Engineer: What is the target?

Analyst: A gammaproteobacterial protein containing a glycerol-3-phosphate dehydrogenase C-terminal domain; the sequence may cover just one domain. The binder is a nanobody, and its site spans helical surfaces and loops, including a proline-rich tail.

Engineer: Here is the target: GDGGGVDALLPALQACYPQLPEALLHGLARRHGTRTRALLGDAQTVEALGMHFGAGLYAREVDYLVEHEWATHAEDVLWRRTHSGLRLDAAQQARLATYLATPLAPAQAPATNP

And the starting nanobody: QVQLQESGGGSVQAGGSLKLSCAASGRTFVDYLIGWFRQAPGQDREFVATIRVSGSANYADSVKGRFTISRDNAKNTGYLQMNSLKPEDTAVYYCAARSYFSPSYDGEFDYWGQGTQVTVSS

Structure prediction before any mutation:
């Protein structure tokens, strides 16, 4: 357990991210430890974290897990990495799955502009 | 539904820079993947960049390292910073949005701005 490690990290996180709620920073630090700053990057506000899926799980954390922690499916995010699966209802889990399925690159630009 | 308005286009010399803005109104901006596309005369519209609500971005190979897409979710605005511009970047640039929660088999963007002209002189 890194409970004492969270207490050491939190003041620095609050200094770097003064607009993020302390409870949010505490949760991220508990789940991700020293990787929390890499996860947050330049996201200085709750709005920069993107949509909230429930239980304190935001799009920024989800995308970090996909990009850096080898998560590929909602199952990986919910149960393997964040332990959020028991705290999100079926609709919330479906929203997460749909978010993860949305491609970054479009298949093709439409040619239908007037 | 969301409405998109581009601004910041214009004429610059090769090697110059421009920053495009895409102001969104209507529905909540955080529900959308935002993209920039461009179309030169006589050409098909081409993908330039996309950015997820989280800030994760993807770029066409032709613009990597020169263009940076960003978004300010609190201001409902997307941006495209274009550096080291070349005459080949001359086009009408379009902002586009796709909802994460509207099903689409082909990944098409549903909402488009009117476009802003970018002209890069030799």
């Amino acid at each position: 357990g890194d409970g004492g490690g969270v207490d050491a990290l939190l003041p620095a996180l609050q200094a770097c991210y003064p607009q993020l709620p302390e409870a949010l920073l505490h949760g991220l630090a508990r789940r991700h430890g020293t990787r929390t700053r890499a996860l947050l990057g330049d996201a200085q506000t709750v709005e920069a974290l993107g949509m909230h899926f429930g239980a304190g799980l935001y799009a920024r954390e989800v995308d970090y897990l996909v990009e850096h922690e080898w998560a590929t499916h909602a199952e990986d995010v919910l149960w393997r990495r964040t332990h959020s699966g028991l705290r999100l209802d079926a609709a919330q889990q479906a929203r997460l799955a749909t978010y993860l399925a949305t491609p970054l690159a479009p298949a093709q630009a439409p040619a239908t502009n007037p | 539904q969301v409405q998109l308005q581009e601004s910041g286009g214009g004429s610059v010399q090769a090697g110059g820079s421009l920053k495009l803005s895409c102001a969104a109104s209507g529905r909540t901006f955080v529900d959308y993947l935002i993209g920039w596309f461009r179309q030169a005369p006589g050409q098909d519209r081409e993908f330039v960049a996309t950015i997820r609500v989280s800030g994760s971005a993807n770029y066409a190979d032709s613009v990597k390292g020169r263009f940076t897409i960003s978004r300010d979710n609190a201001k409902n605005t997307g941006y495209l910073q274009m550096n080291s511009l070349k005459p080949e970047d001359t086009a009408v640039y379009y902002c586009a949005a796709r909802s994460y929660f509207s099903p689409s088999y082909d990944g098409e963007f549903d909402y488009w701005g009117q476009g802003t002209q970018v002209t890069v002189s030799s």

Analyst: Numbering runs sequentially along each chain, without an antibody scheme. All structures and outcomes here are computed predictions about the interface, not measurements.

Engineer: Would the R52W, A57I variant outcompete the starting design, our first baseline?

Analyst: No, it is predicted to lose badly. In the baseline, R52 of CDR2 forms a salt bridge with target D63, hydrogen-bonds to Y99 and T102, and lies against L104, which binder A57 only grazes. Tryptophan cannot replace that charge pairing, which may matter, but the variant has no reliable pose to inspect.

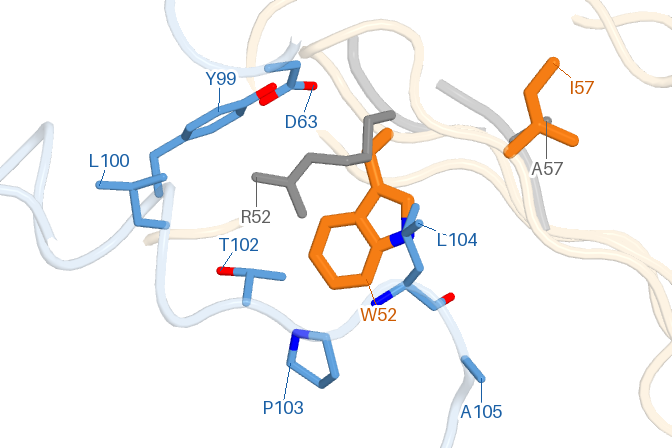
R52W and A57I overlaid on the baseline pose near target D63, Y99 and L104, with old side chains gray, new ones orange and target residues blue. In every panel, a dashed line is a polar contact in that particular model; the discussion ignores those that don't recur across predictions.

Engineer: Quick check on R52Y with G107S: gain, loss, or wash?

Analyst: A large predicted loss, again without a dependable pose. G107 in CDR3 only brushes target P106. A rigid ring at binder position 52 may fit poorly where flexible arginine manages, though neither replacement is tested alone.

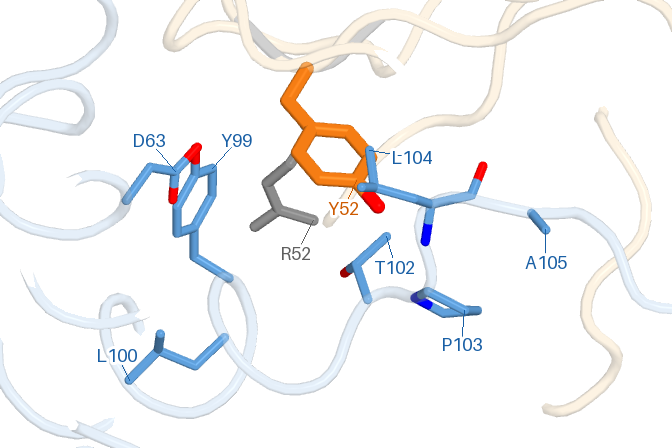
R52Y overlaid on the baseline pose near target D63, Y99 and L104.

Engineer: What do R52K, N58L and G107I do to affinity?

Analyst: They reduce predicted affinity, and the docking is uncertain. Lysine keeps the charge but has fewer hydrogen-bond donors than arginine. Leucine replaces a polar CDR2 residue resting on target L104, and isoleucine adds bulk near P106. Any of them could be responsible.

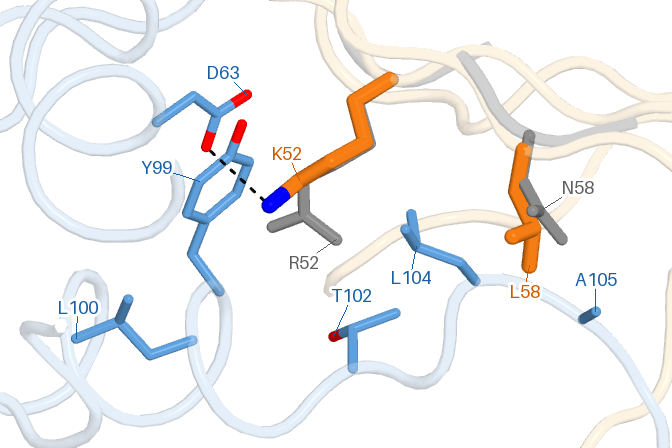
R52K and N58L beside target D63, Y99, L104 and A105.

Engineer: Any binding penalty from V30I, R52S and V53S?

Analyst: None; the prediction is a large bonus, and this becomes the baseline. In CDR1, V30 scarcely reaches target M51, whereas the longer I30 rests against E47 and G50. S52 trades arginine's network for a hydrogen bond to target D63. Position 53 gives up nonpolar contact with target G50 and Y99 to hydrogen-bond with the M51 backbone.

Binder L33 and R98 also reach target T102, although S56 loses its bond to E67. Small polar residues may let CDR2 seat better, but the credit belongs to the trio. Evidently the salt bridge is dispensable.

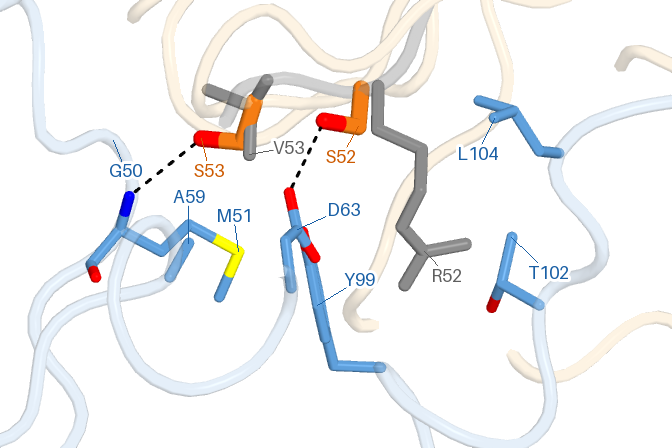
R52S and V53S near target G50, M51 and D63.

Engineer: Indicate whether D31N with F101Y raises, lowers, or preserves binding.

Analyst: It sharply lowers predicted binding. In the baseline, D31 of CDR1 skims target M51, while F101 of CDR3 lies against M51 and R95. Neither replacement keeps a steady contact. The pose shifts, and binder F47, T50 and N58 lose contacts along the target's tail. These chemically modest changes seem to disturb the whole docking arrangement.

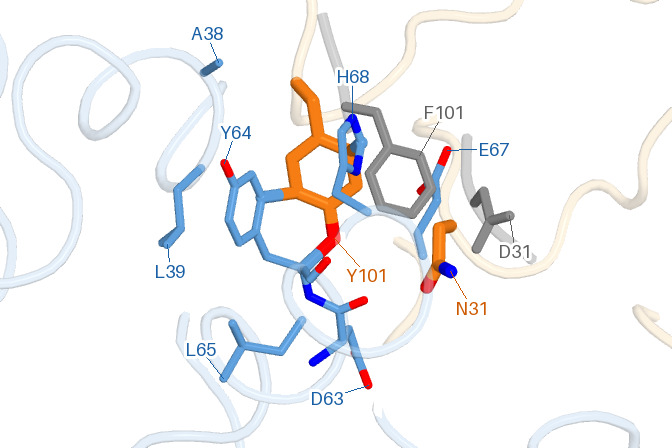
F101Y and D31N, with the old binder overlaid on the new pose, near target D63, Y64, E67 and H68.

Engineer: Rate S52W with A57E: helps, hurts, or neutral?

Analyst: It hurts considerably in the prediction, and no trustworthy pose emerges. Tryptophan removes the serine hydroxyl that bonds to target D63, and glutamate puts a charge near hydrophobic L104. Crowding at 52 would fit the earlier aromatic variants.

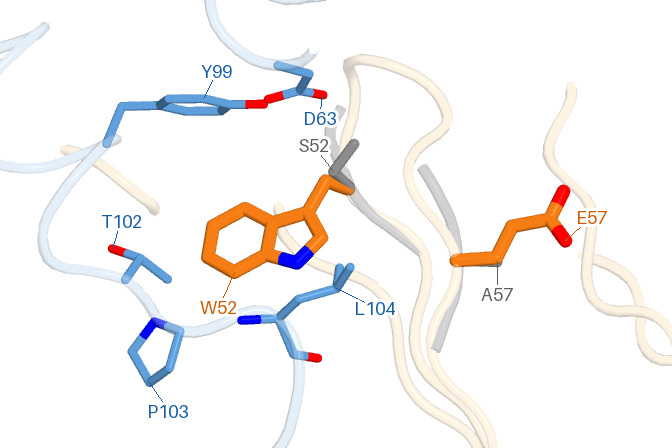
S52W and A57E overlaid on the baseline pose near target D63 and L104.

Engineer: Would N58Q with R98N beat the baseline?

Analyst: No, it is expected to fall far behind, with its placement unresolved. Binder N58 sits against target L104 and A105, and R98 of CDR3 against T102. One side chain lengthens and the other shortens, so either could spoil the fit along the tail.

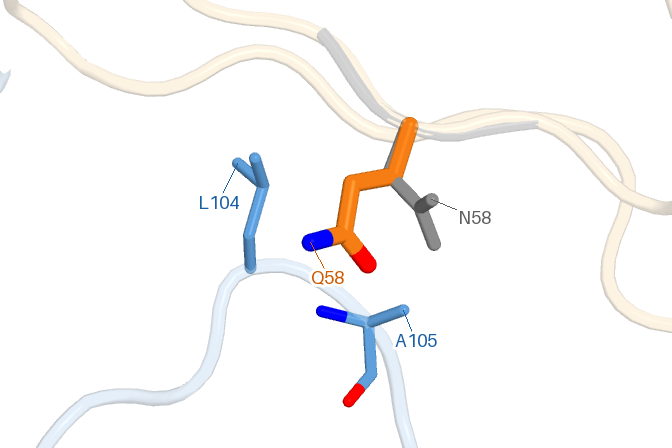
N58Q overlaid on the baseline pose beside target L104 and A105.

Engineer: S53V, S54E and F101Y together: gain, loss, or wash?

Analyst: A heavy computed loss, without a credible pose. Valine cannot make serine's side-chain bond to the target M51 backbone. Binder S54 nestles against target A59 and R60 and bonds to D63, so glutamate there could bring crowding and repulsion. F101Y also alters the ring beside target M51 and R95.

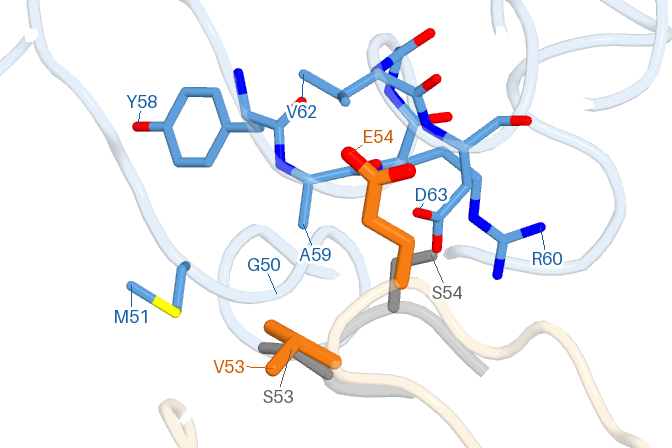
S54E and S53V overlaid on the baseline pose near target M51, A59, R60 and D63.

Engineer: How do N58T and Y100F affect affinity?

Analyst: Predicted affinity drops steeply. T58 only grazes target L104 and A105. In CDR3, F100 keeps tyrosine's contacts with target M51 and Y99 but loses T102, and binder S56 loses a bond to D63. Asparagine's reach and tyrosine's hydroxyl may both count.

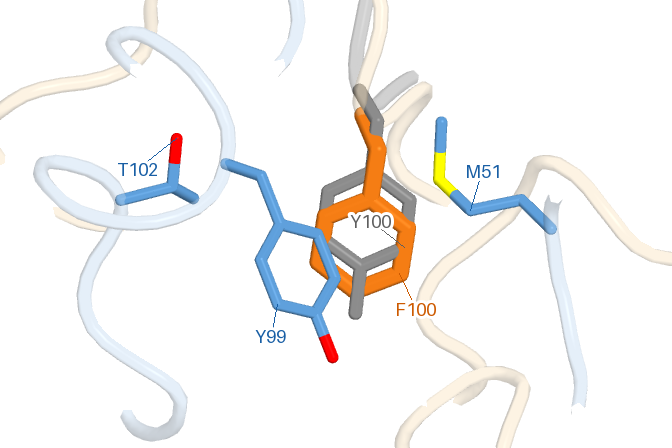
Y100F beside target M51, Y99 and T102.

Engineer: Is there a penalty for S53T, S54K and Y100R?

Analyst: Yes, a severe predicted one, and the model cannot place the binder reliably. Threonine keeps a hydroxyl but adds a methyl near target M51. Lysine might pair with target D63, yet it is long and close to R60. Arginine removes the ring lying against target M51 and Y99.

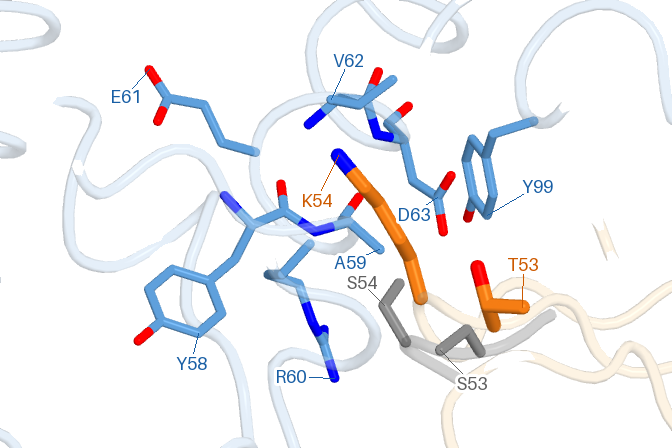
S54K and S53T overlaid on the baseline pose near target A59, R60 and D63.

Engineer: Do L33W and S54A raise, lower, or preserve binding?

Analyst: They lower modelled binding substantially. W33 in CDR1 extends leucine's contact with target T102 to P103 and L104, while binder N58 loses A105. A54 keeps the contacts with target A59 and R60, including the backbone bond, but cannot hydrogen-bond to D63. The wider tryptophan contact apparently fails to offset those losses, or is itself disruptive.

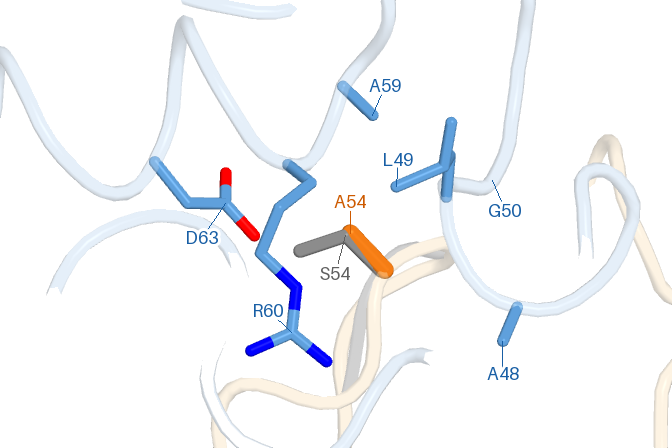
S54A beside target A59, R60 and D63.

Engineer: How do L33H, S52G and Y100H rate?

Analyst: They hurt badly, by prediction. G52 loses the bond to target D63, and H33 touches L104 instead of T102. H100 stays against target M51 and Y99 and makes a backbone hydrogen bond with T102, but binder I30, N58 and R98 each lose a contact. Smallness alone may not suffice at 52.

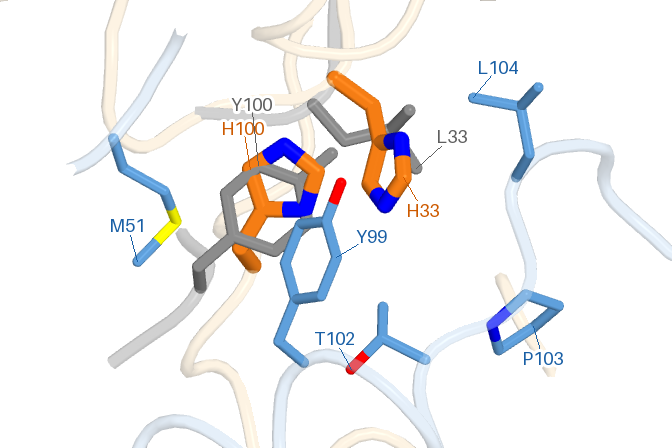
Y100H and L33H near target M51, Y99, T102 and L104.

Engineer: Would F101R with Y105P outcompete the baseline?

Analyst: Yes, plausibly: it is predicted to bind better and becomes the baseline. R101 keeps phenylalanine's contacts with target M51 and R95, despite bringing like charges together. Position 105 in CDR3 makes no steady contact before or after. Binder S56 switches its bond from target D63 to E67, and L33 leaves T102. The contacts don't explain the gain; proline might stiffen the loop, but that is conjecture.

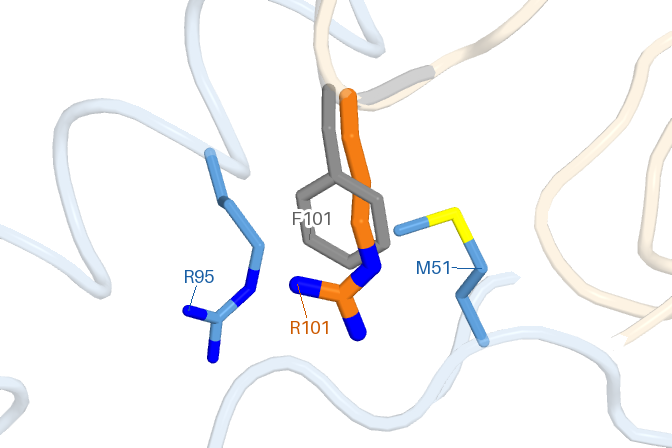
F101R beside target M51 and R95.

Engineer: Gain, loss, or wash for S54D with Y100K?

Analyst: A major predicted loss, with no convincing pose. Aspartate sets a negative charge where serine bonds to target D63, and lysine removes the aromatic surface against M51 and Y99. Either could unsettle the interface.

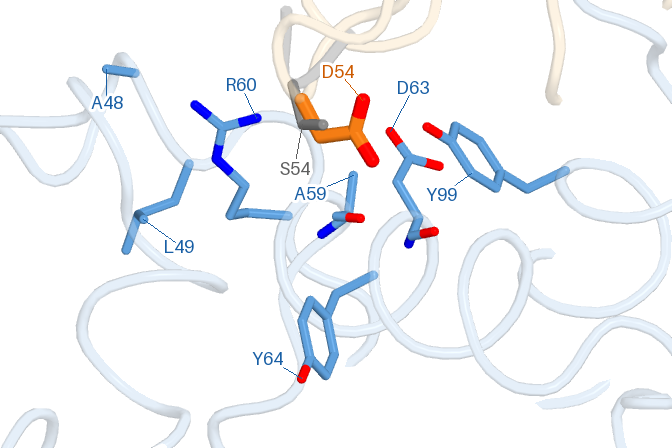
S54D overlaid on the baseline pose near target A59, R60 and D63.

Engineer: What happens to affinity with S56D, N58G and R98Y?

Analyst: It is expected to fall a long way, and the docking is undetermined. Aspartate in CDR2 could repel target E67, serine's hydrogen-bond partner. Glycine removes the side chain against target L104 and A105, and tyrosine puts a rigid ring near T102.

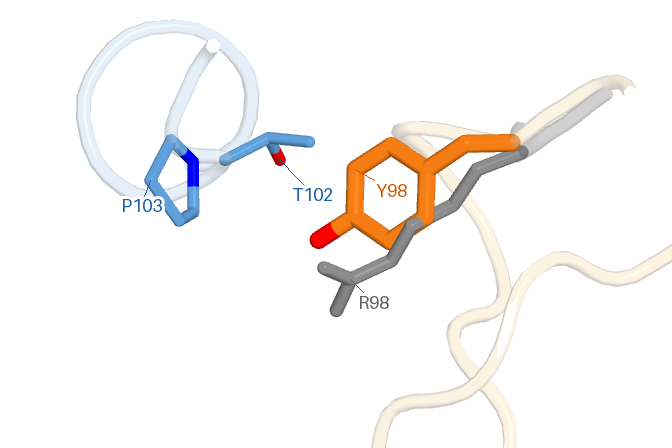
R98Y overlaid on the baseline pose beside target T102 and P103.

Engineer: Any penalty from A57S, N58I and Y100D?

Analyst: Yes, a large computed penalty, with no settled pose. Serine adds polarity near target L104, isoleucine adds branching beside L104 and A105, and aspartate puts a short, charged group against M51 and Y99. That last mismatch is plausible but not isolated.

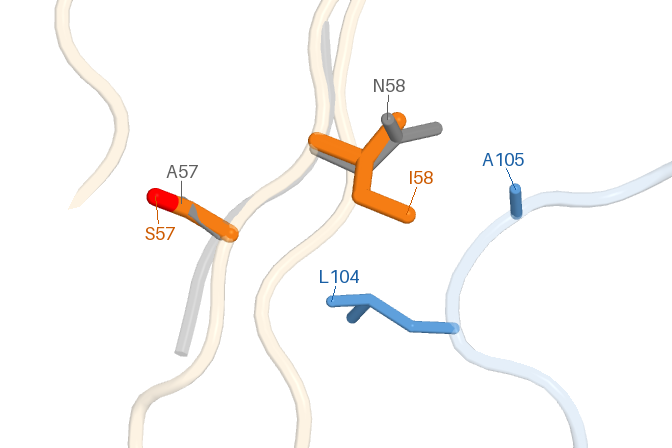
N58I and A57S overlaid on the baseline pose beside target L104 and A105.

Engineer: Is binding raised, lowered, or preserved by S52P, S54F and Y100W?

Analyst: Greatly lowered, the prediction says, and the pose is unreliable. Both serine hydroxyls that bond to target D63 disappear, and proline constrains the CDR2 backbone. Tryptophan stays aromatic but may be too broad beside target M51, Y99 and T102.

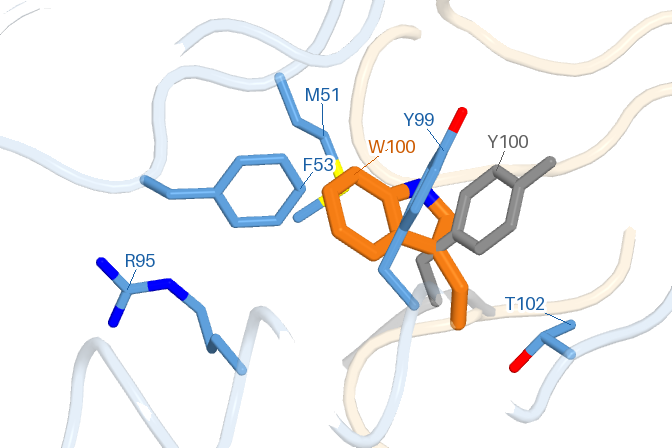
Y100W overlaid on the baseline pose near target M51, Y99 and T102.

Engineer: Which design is best overall?

Analyst: The one carrying V30I, R52S, V53S, F101R and Y105P, predicted to bind far better than the start, with a confidently modelled interface: QVQLQESGGGSVQAGGSLKLSCAASGRTFIDYLIGWFRQAPGQDREFVATISSSGSANYADSVKGRFTISRDNAKNTGYLQMNSLKPEDTAVYYCAARSYRSPSPDGEFDYWGQGTQVTVSS

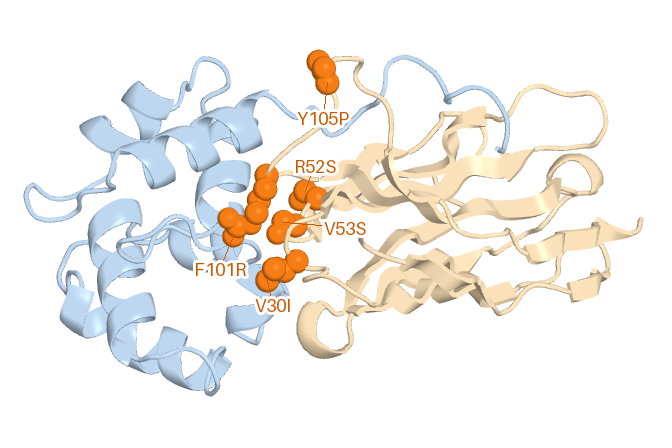
The whole final complex, with the target pale blue, the binder pale orange and side chains that differ from the start as orange spheres.

Engineer: So what does this target want from a binder?

Analyst: The predictions favor small hydroxyl side chains in CDR2: S52 and S54 bonding to target D63, S53 to the M51 backbone, and S56 to E67. They favor hydrophobic I30 against target E47 and G50, and aromatic Y100 across M51, Y99 and T102. Arginine is accommodated at binder position 101, alongside P105.

The target's tail is held by binder R98 at T102, by L33, T50 and N58 around L104, and farther along by framework residues F47, F37, W112 and R45.

The predictions disfavor rings at binder position 52, bulk or charge at 54, and losing either serine's hydroxyl. Every variant replacing N58 or Y100 also falls behind. Because replacements always come in groups, these preferences remain inferences about individual positions.